Target, a nuclear transport factor 2 family protein from Flavobacteriales: MKHLFIFCFIAISWLARAQVESNSILYKTILSKDSLLFNIGFNTCDISQFEALLSEQFEFFHDKSGISDRKKFLSDLKNGLCKSPETYQSRRELITEKTQVFPLYENGELYGAIQYGEHRFYEKMEGKAEQFASTAKFTHVWIIENGKWKLRSGLSYDHQK

Starting minibinder, 63 residues: MSESNLTPQDIEARDQMREVKDDWIDNGIPLEEADKRLEEVYKAYPSEFAKKLLDALKSVHIF

This is the structural model for those sequences.
């Protein structure tokens, strides 16, 4: 019995991990929200996805352009980036194999998740083929608000061509 | 891929505005300087196309 207890303690300590497995419910949930936000929202300029998924306290931190609140972020989508899709389009591609998801707990209760990853951006200007634009690292803080997952903070950094 | 009805001036505006965006990403020029340079290209080659591209590129920095 003593030797069995020792092995169990060692084995249990080896199972402690910070990020969740890619087949976990949490990982799939966060990737599903990421897809709604980017594959549908950003890539097709369906601004309703951002309106549904951004927290009322949403802040966006960009390493080259600074801080945007929810109001500015939505306004820039509506009145700039997404206003004339025949003239300009941007497309985001998630680098799925680099995506990590970390649960957030308070008093043992799941209240959010951190999504860390990398993504590519492409752009299409009228009269030219789509071109690679940049890569960046990102960190997204997802929070459960009134039973719904909302993006509370987006950080986009280390932008490179 | 079909060409649109872009004029030679529209093509020049597009190419110059893309260079400004590349400088912002690659060489780290300040955002205010990049926006000013985009506006200068628009003033040199004004058109409905150039205005639409200006507005889009001034907003691309939110990602």
């Amino acid at each position: 019995m003593k030797h069995l207890f020792i092995f169990c303690f060692i084995a249990i300590s080896w199972l402690a991990r910070a990020q969740v497995e890619s087949n976990s419910i949490l990982y799939k949930t966060i990737l599903s929200k990421d897809s709604l936000l980017f594959n549908i929202g950003f890539n097709t300029c369906d601004i309703s996805q951002f309106e549904a998924l951004l927290s009322e306290q949403f802040e966006f931190f960009h390493d080259k352009s600074g801080i945007s609140d929810r109001k500015k972020f939505l306004s820039d989508l509506k009145n700039g980036l997404c206003k004339s899709p025949e003239t300009y389009q941007s497309r985001r591609e998630l680098i799925t194999e680099k995506t990590q998801v970390f649960p957030l707990y308070e008093n043992g209760e799941l209240y959010g998740a951190i999504q860390y990853g990398e993504h590519r951006f492409y752009e299409k200007m009228e009269g030219k083929a789509e071109q690679f634009a940049s890569t960046a690292k990102f960190t997204h803080v997802w929070i459960i608000e009134n039973g719904k997952w909302k993006l509370r903070s987006g950080l986009s950094y280390d932008h490179q061509k | 891929m079909s060409e649109s009805n872009l004029t030679p001036q529209d093509i020049e505006a597009r190419d110059q505005m893309r260079e400004v965006k590349d400088d912002w990403i690659d060489n780290g020029i300040p955002l205010e300087e990049a926006d000013k340079r985009l506006e200068e290209v628009y003033k040199a080659y004004p058109s409905e196309f150039a205005k639409k591209l200006l507005d889009a590129l001034k907003s691309v920095h939110i990602f």

The site spanned a hydrophobic patch on the target (Phe42, Phe73, Leu77, Leu81, Phe121), a surface around Tyr88 and Met125, and a polar edge including Lys64, His159 and Lys161. The binder met it mainly with helices 1 and 3 and its C-terminus. All structures here were modeled, so every effect on binding is a prediction, not a measurement.

Ser59 to Lys ranked about level with the starting design, the first baseline. In helix 3, serine lay against target Asp76, Gly80 and Leu81. Lysine lost Leu81 and formed no salt bridge with Asp76.

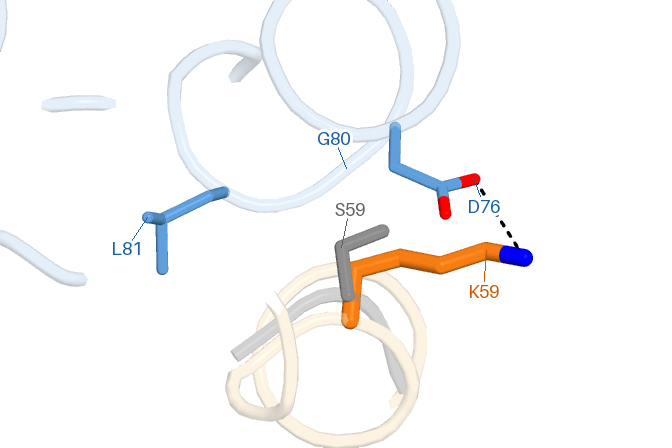
Ser59 to Lys beside target Asp76, Gly80 and Leu81, with the old side chain gray, the new one orange and target residues blue. Throughout, dashed lines are the polar contacts of just the one model drawn; the text goes by what most predictions agree on, which may be fewer bonds.

Leu53 to Lys with Phe63 to His was strongly disfavored by the calculation, which could not place the binder reliably. Leu53 had covered target Thr87, Tyr88 and Met125, while the terminal Phe63 had filled the hydrophobic patch. Polar replacements probably suited these surfaces poorly, though their effects could not be separated.

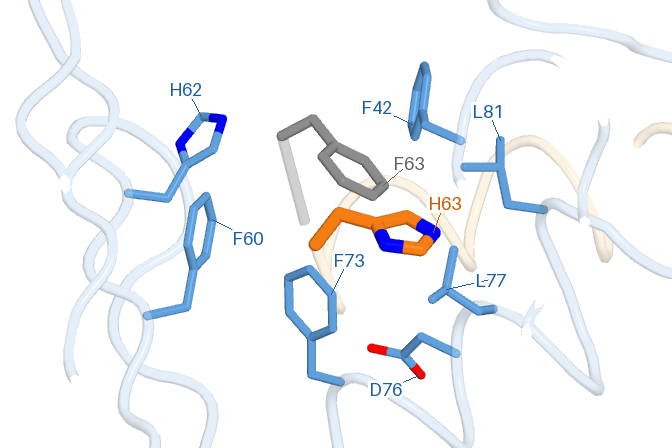
Phe63 to His, overlaid on the earlier pose, near target Phe42, Phe73 and Leu81.

Ile25 to Met, Ala34 to Met, Ile62 to Leu and Phe63 to Gly together were predicted to boost binding, and became the baseline. In helix 1, Met25 traded target Lys161 for Lys64, Ser134 and His159, adding a backbone hydrogen bond to Lys64. Leu62 retained target Phe73, Asp76 and Leu77 and gained Leu81. Gly63 gave up the ring's packing but kept backbone hydrogen bonds to target Ser156 and His159. Position 34 had no lasting contact before or after. No single mutation could be credited.

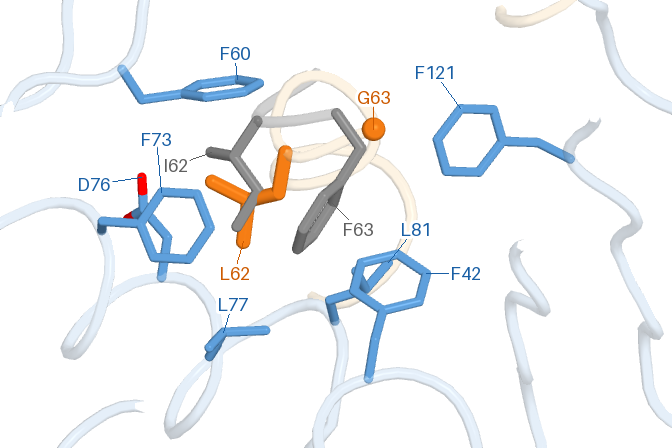
Phe63 to Gly and Ile62 to Leu among target Phe42, Phe73, Leu77 and Leu81.

Met25 to Tyr ranked worse. Tyrosine reached target Lys161 and hydrogen-bonded to Ser134, but the backbone bond to Lys64 disappeared. The rigid ring may have fitted this edge less well than flexible methionine.

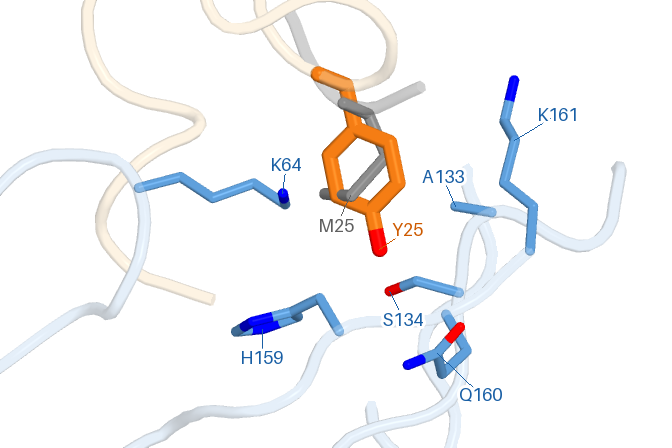
Met25 to Tyr near target Lys64, Ser134, His159 and Lys161.

The calculation favored Ser59 to Ala, which was carried forward. Alanine still touched target Asp76, Gly80 and Leu81, without the hydrogen bond serine had made to the Asp76 backbone in the baseline. Its compact methyl group and preference for helices plausibly outweighed that loss.

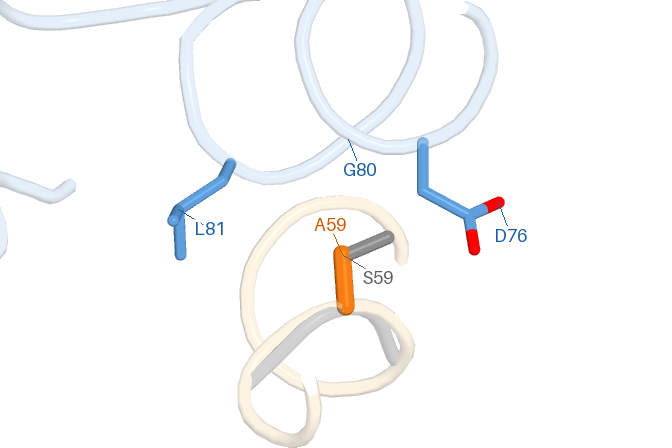
Ser59 to Ala against target Asp76, Gly80 and Leu81.

Arg18 to Gln with Asp26 to Trp, both in helix 1, ranked better, and the pair joined the baseline. Arginine had sat near the like-charged target Lys128; neutral glutamine hydrogen-bonded to it and to Glu123 while staying on Met125. Aspartate had touched only target Lys161, whereas the broad tryptophan ring also covered Ser134, His159 and Gln160. Either could have offset the lost salt bridge between binder Asp22 and target Lys161.

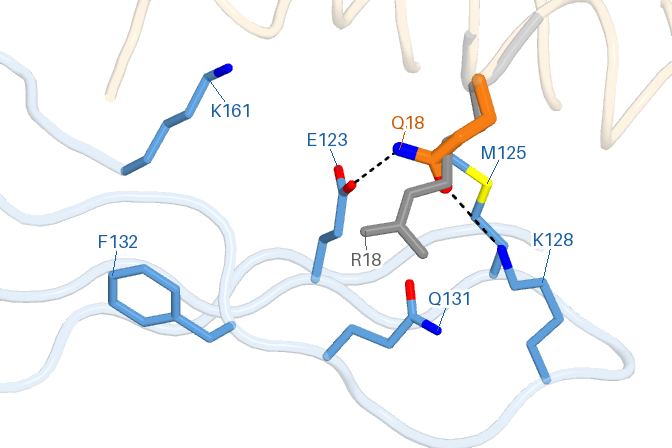
Arg18 to Gln beside target Glu123, Met125 and Lys128.

Asp55 to Gly left predicted binding essentially unchanged and was not kept. This helix 3 aspartate had only grazed target Asn79 and Gly80, and glycine still brushed Gly80, so little contact was at stake.

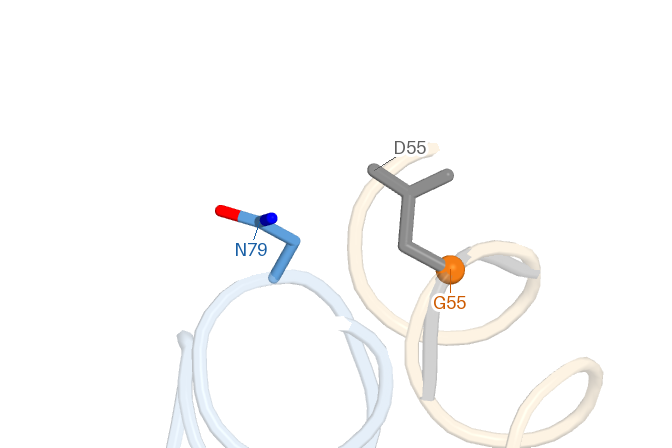
Asp55 to Gly near target Asn79.

Phe49 to Met with Leu62 to Gly was predicted to diminish binding. At position 49 in helix 3, methionine kept target Thr87 but lost Glu126. Glycine had no side chain to replace leucine against target Phe73, Leu77 and Leu81, and binder Ala59 and Val60 also lost contacts. Thinner packing was the likely cost.

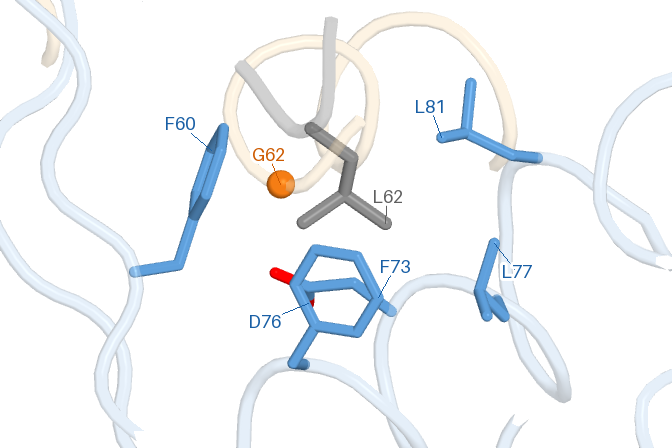
Leu62 to Gly facing target Phe73, Leu77 and Leu81.

The mutant combining Leu6 to Tyr, Lys21 to Glu, Met25 to Phe and Leu62 to Gln ranked far worse and adopted a different pose. Tyr6 moved from target Glu126 to Ser48, and Glu21 paired with target Lys33 where lysine had paired with Glu123. Phe25 settled on target Ile25, Leu26, Thr29 and Trp149, while Gln62 had no regular partner. Reversing a charge and making a hydrophobic contact polar may have undermined the original pose.

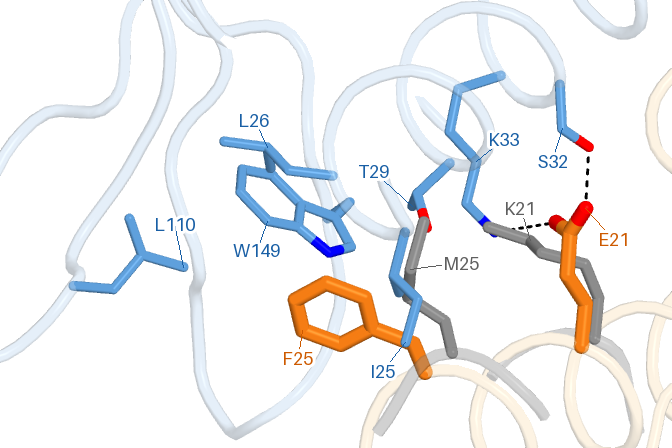
Met25 to Phe and Lys21 to Glu near target Leu26, Lys33 and Trp149, with the old binder overlaid on the new pose.

Lys21 to Glu, Leu31 to Gln, Lys52 to Met and Ala59 to Leu were, as a set, heavily disfavored. Glu21 now faced target Glu123 with the same charge, and Met52 gained target Lys83 but lost the salt bridge to Glu86. Gln31, in helix 2, loosened its contact with target Ser65, and Leu59 lost target Leu81. The broken charge pairs offered a likely, though unisolated, explanation.

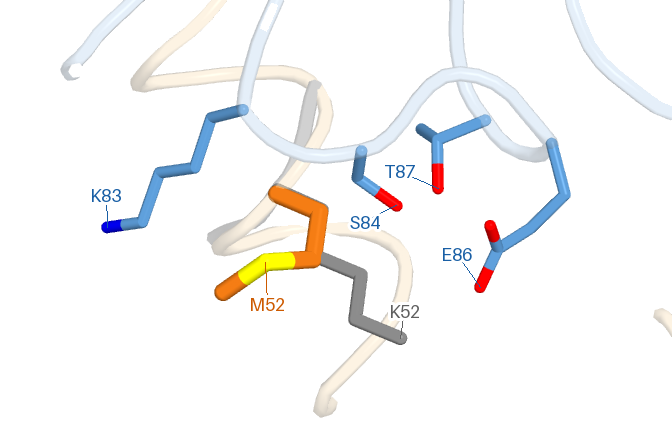
Lys52 to Met beside target Lys83, Ser84, Glu86 and Thr87.

Predicted binding diminished with Val60 to Tyr. Both residues rested on target Tyr88, but binder Leu53 lost target Met125, and binder Trp24 lost its hydrogen bond to the target Lys64 backbone. The larger ring may have nudged the binder out of position.

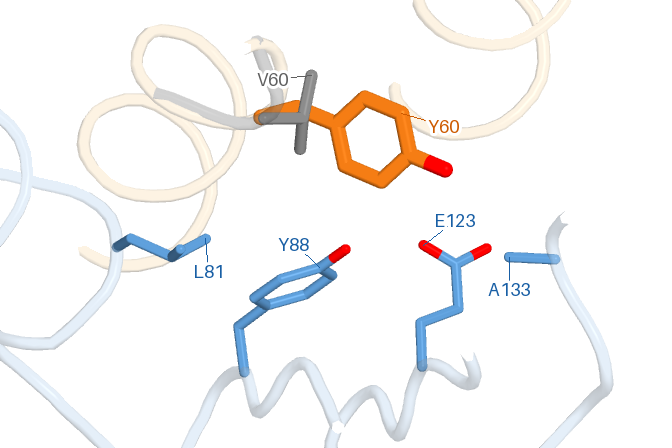
Val60 to Tyr near target Leu81 and Tyr88.

A mutant with Leu6 to Asp, Arg14 to Gln, Met25 to Ile and Gly63 to Leu ranked worse. Asp6 left target Glu126, and Gln14 lacked arginine's hydrogen bond to that residue's backbone. Ile25 preserved methionine's contacts. Leu63 entered the hydrophobic patch but lost the backbone bond to target Ser156. The added packing apparently did not cover the losses.

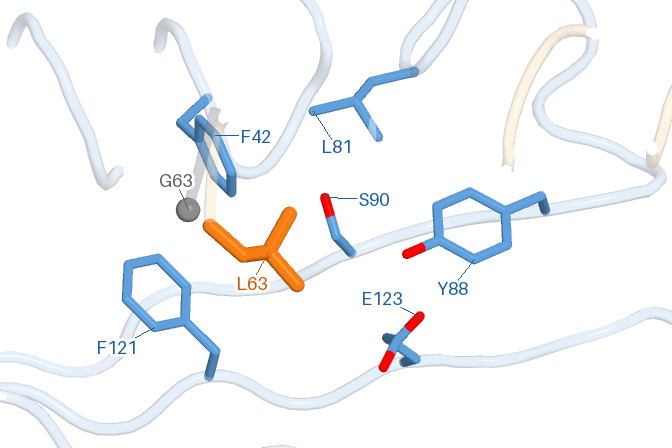
Gly63 to Leu among target Phe42, Leu81 and Phe121.

The calculation disfavored Trp26 to Asp with Gly63 to Phe, which restored two starting residues. Asp26 only skimmed target Lys161, giving up tryptophan's broad coverage. Phe63 packed against target Phe42, Leu81 and Phe121, and its backbone bonded to His62 in place of Ser156. Refilling the patch was again not enough.

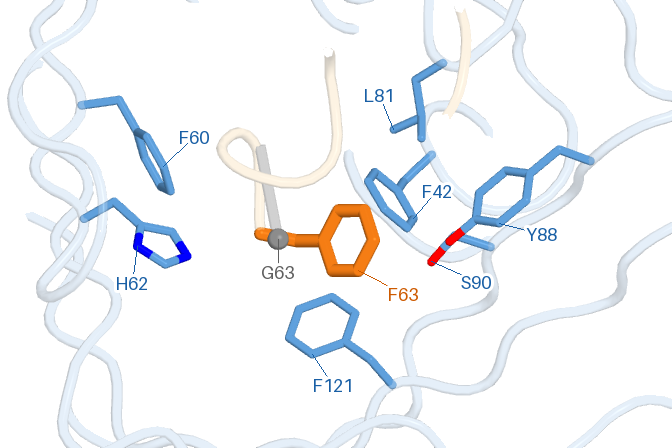
Gly63 to Phe among target Phe42, His62, Leu81 and Phe121.

Leu53 to Met ranked much the same, so leucine stayed. Methionine, similarly sized and nonpolar, covered the same target residues, Thr87, Tyr88 and Met125.

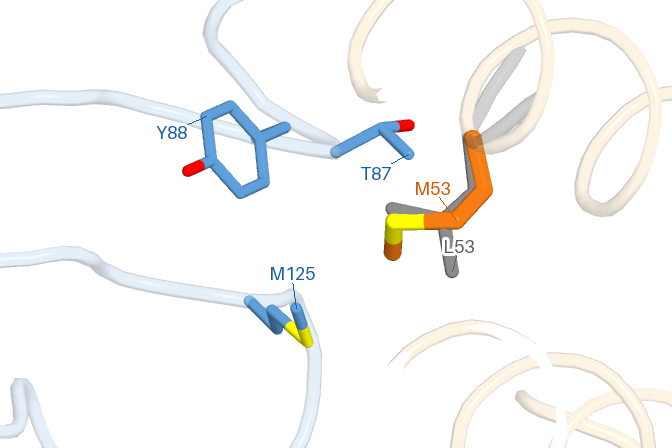
Leu53 to Met against target Thr87, Tyr88 and Met125.

Phe49 to Ile, Leu53 to Glu, Leu57 to Arg and Val60 to Ile, all in helix 3, were predicted to diminish binding. Ile49 made only glancing contact with target Thr87 and Glu126, while Ile60 stayed on target Tyr88. Glu53 and Arg57 both lost target Met125, and Glu53 also lost Tyr88, suggesting that charges suited this largely nonpolar surface poorly.

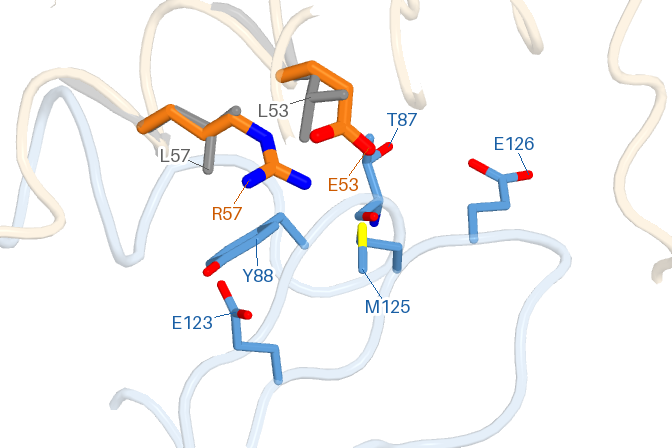
Leu53 to Glu and Leu57 to Arg near target Thr87, Tyr88 and Met125.

Trp26 to Asp with Leu62 to Met ranked worse. Met62 matched leucine's contacts, whereas Asp26 retained only target Lys161. The returning salt bridge from binder Asp22 to target Lys161 did not compensate. Both mutants lacking the baseline's tryptophan had fallen behind, which suggested its value without isolating it.

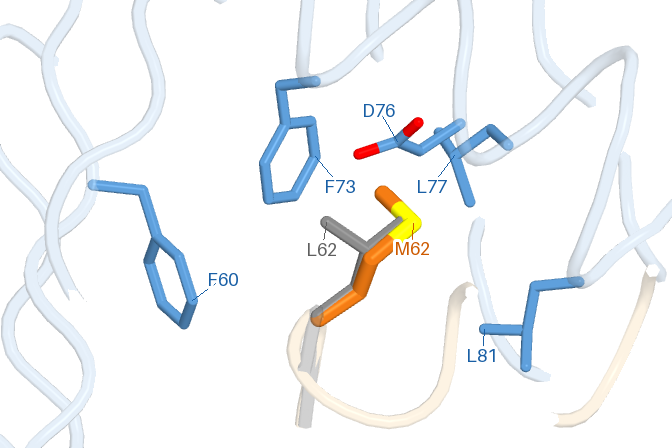
Leu62 to Met against target Phe73, Asp76, Leu77 and Leu81.

The best design was the baseline carrying Gln18, Met25, Trp26, Met34, Ala59, Leu62 and Gly63. It ranked far better than the start, with a confidently predicted interface.

Final sequence: MSESNLTPQDIEARDQMQEVKDDWMWNGIPLEEMDKRLEEVYKAYPSEFAKKLLDALKAVHLG

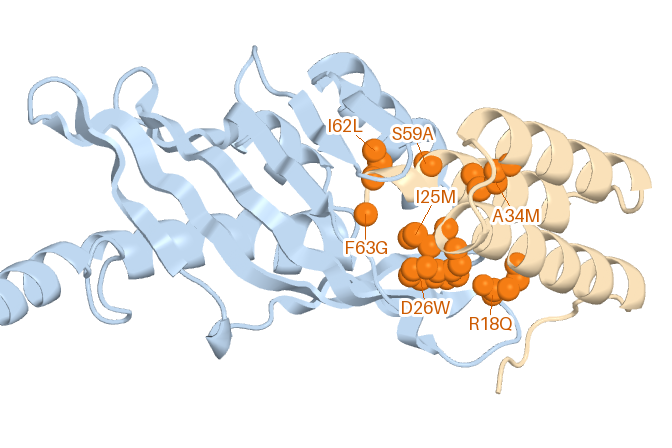
The final complex, with the target pale blue, the binder pale orange and side chains that differ from the start as orange spheres.

Overall, the predictions favored a nonpolar helix 3 face: Phe49 on target Thr87, leucine or methionine at 53 and Leu57 on target Tyr88 and Met125, small Ala59, compact Val60, and Leu62 on target Phe73, Leu77 and Leu81. Gly63 sufficed at the terminus, bonding through its backbone. Along helix 1, the favored design had Met25 and broad Trp26 near target His159, neutral Gln18 between target Glu123 and Lys128, and Arg14 bonded to the target Glu126 backbone. Binder Lys21 and Lys52 complemented target Glu123 and Glu86.

The calculation disfavored tyrosine at 25 or 60. On evidence from combined mutations only, it also argued against charges at 53 or 57, glycine or glutamine at 62, aspartate at 26, and breaking the two lysine salt bridges.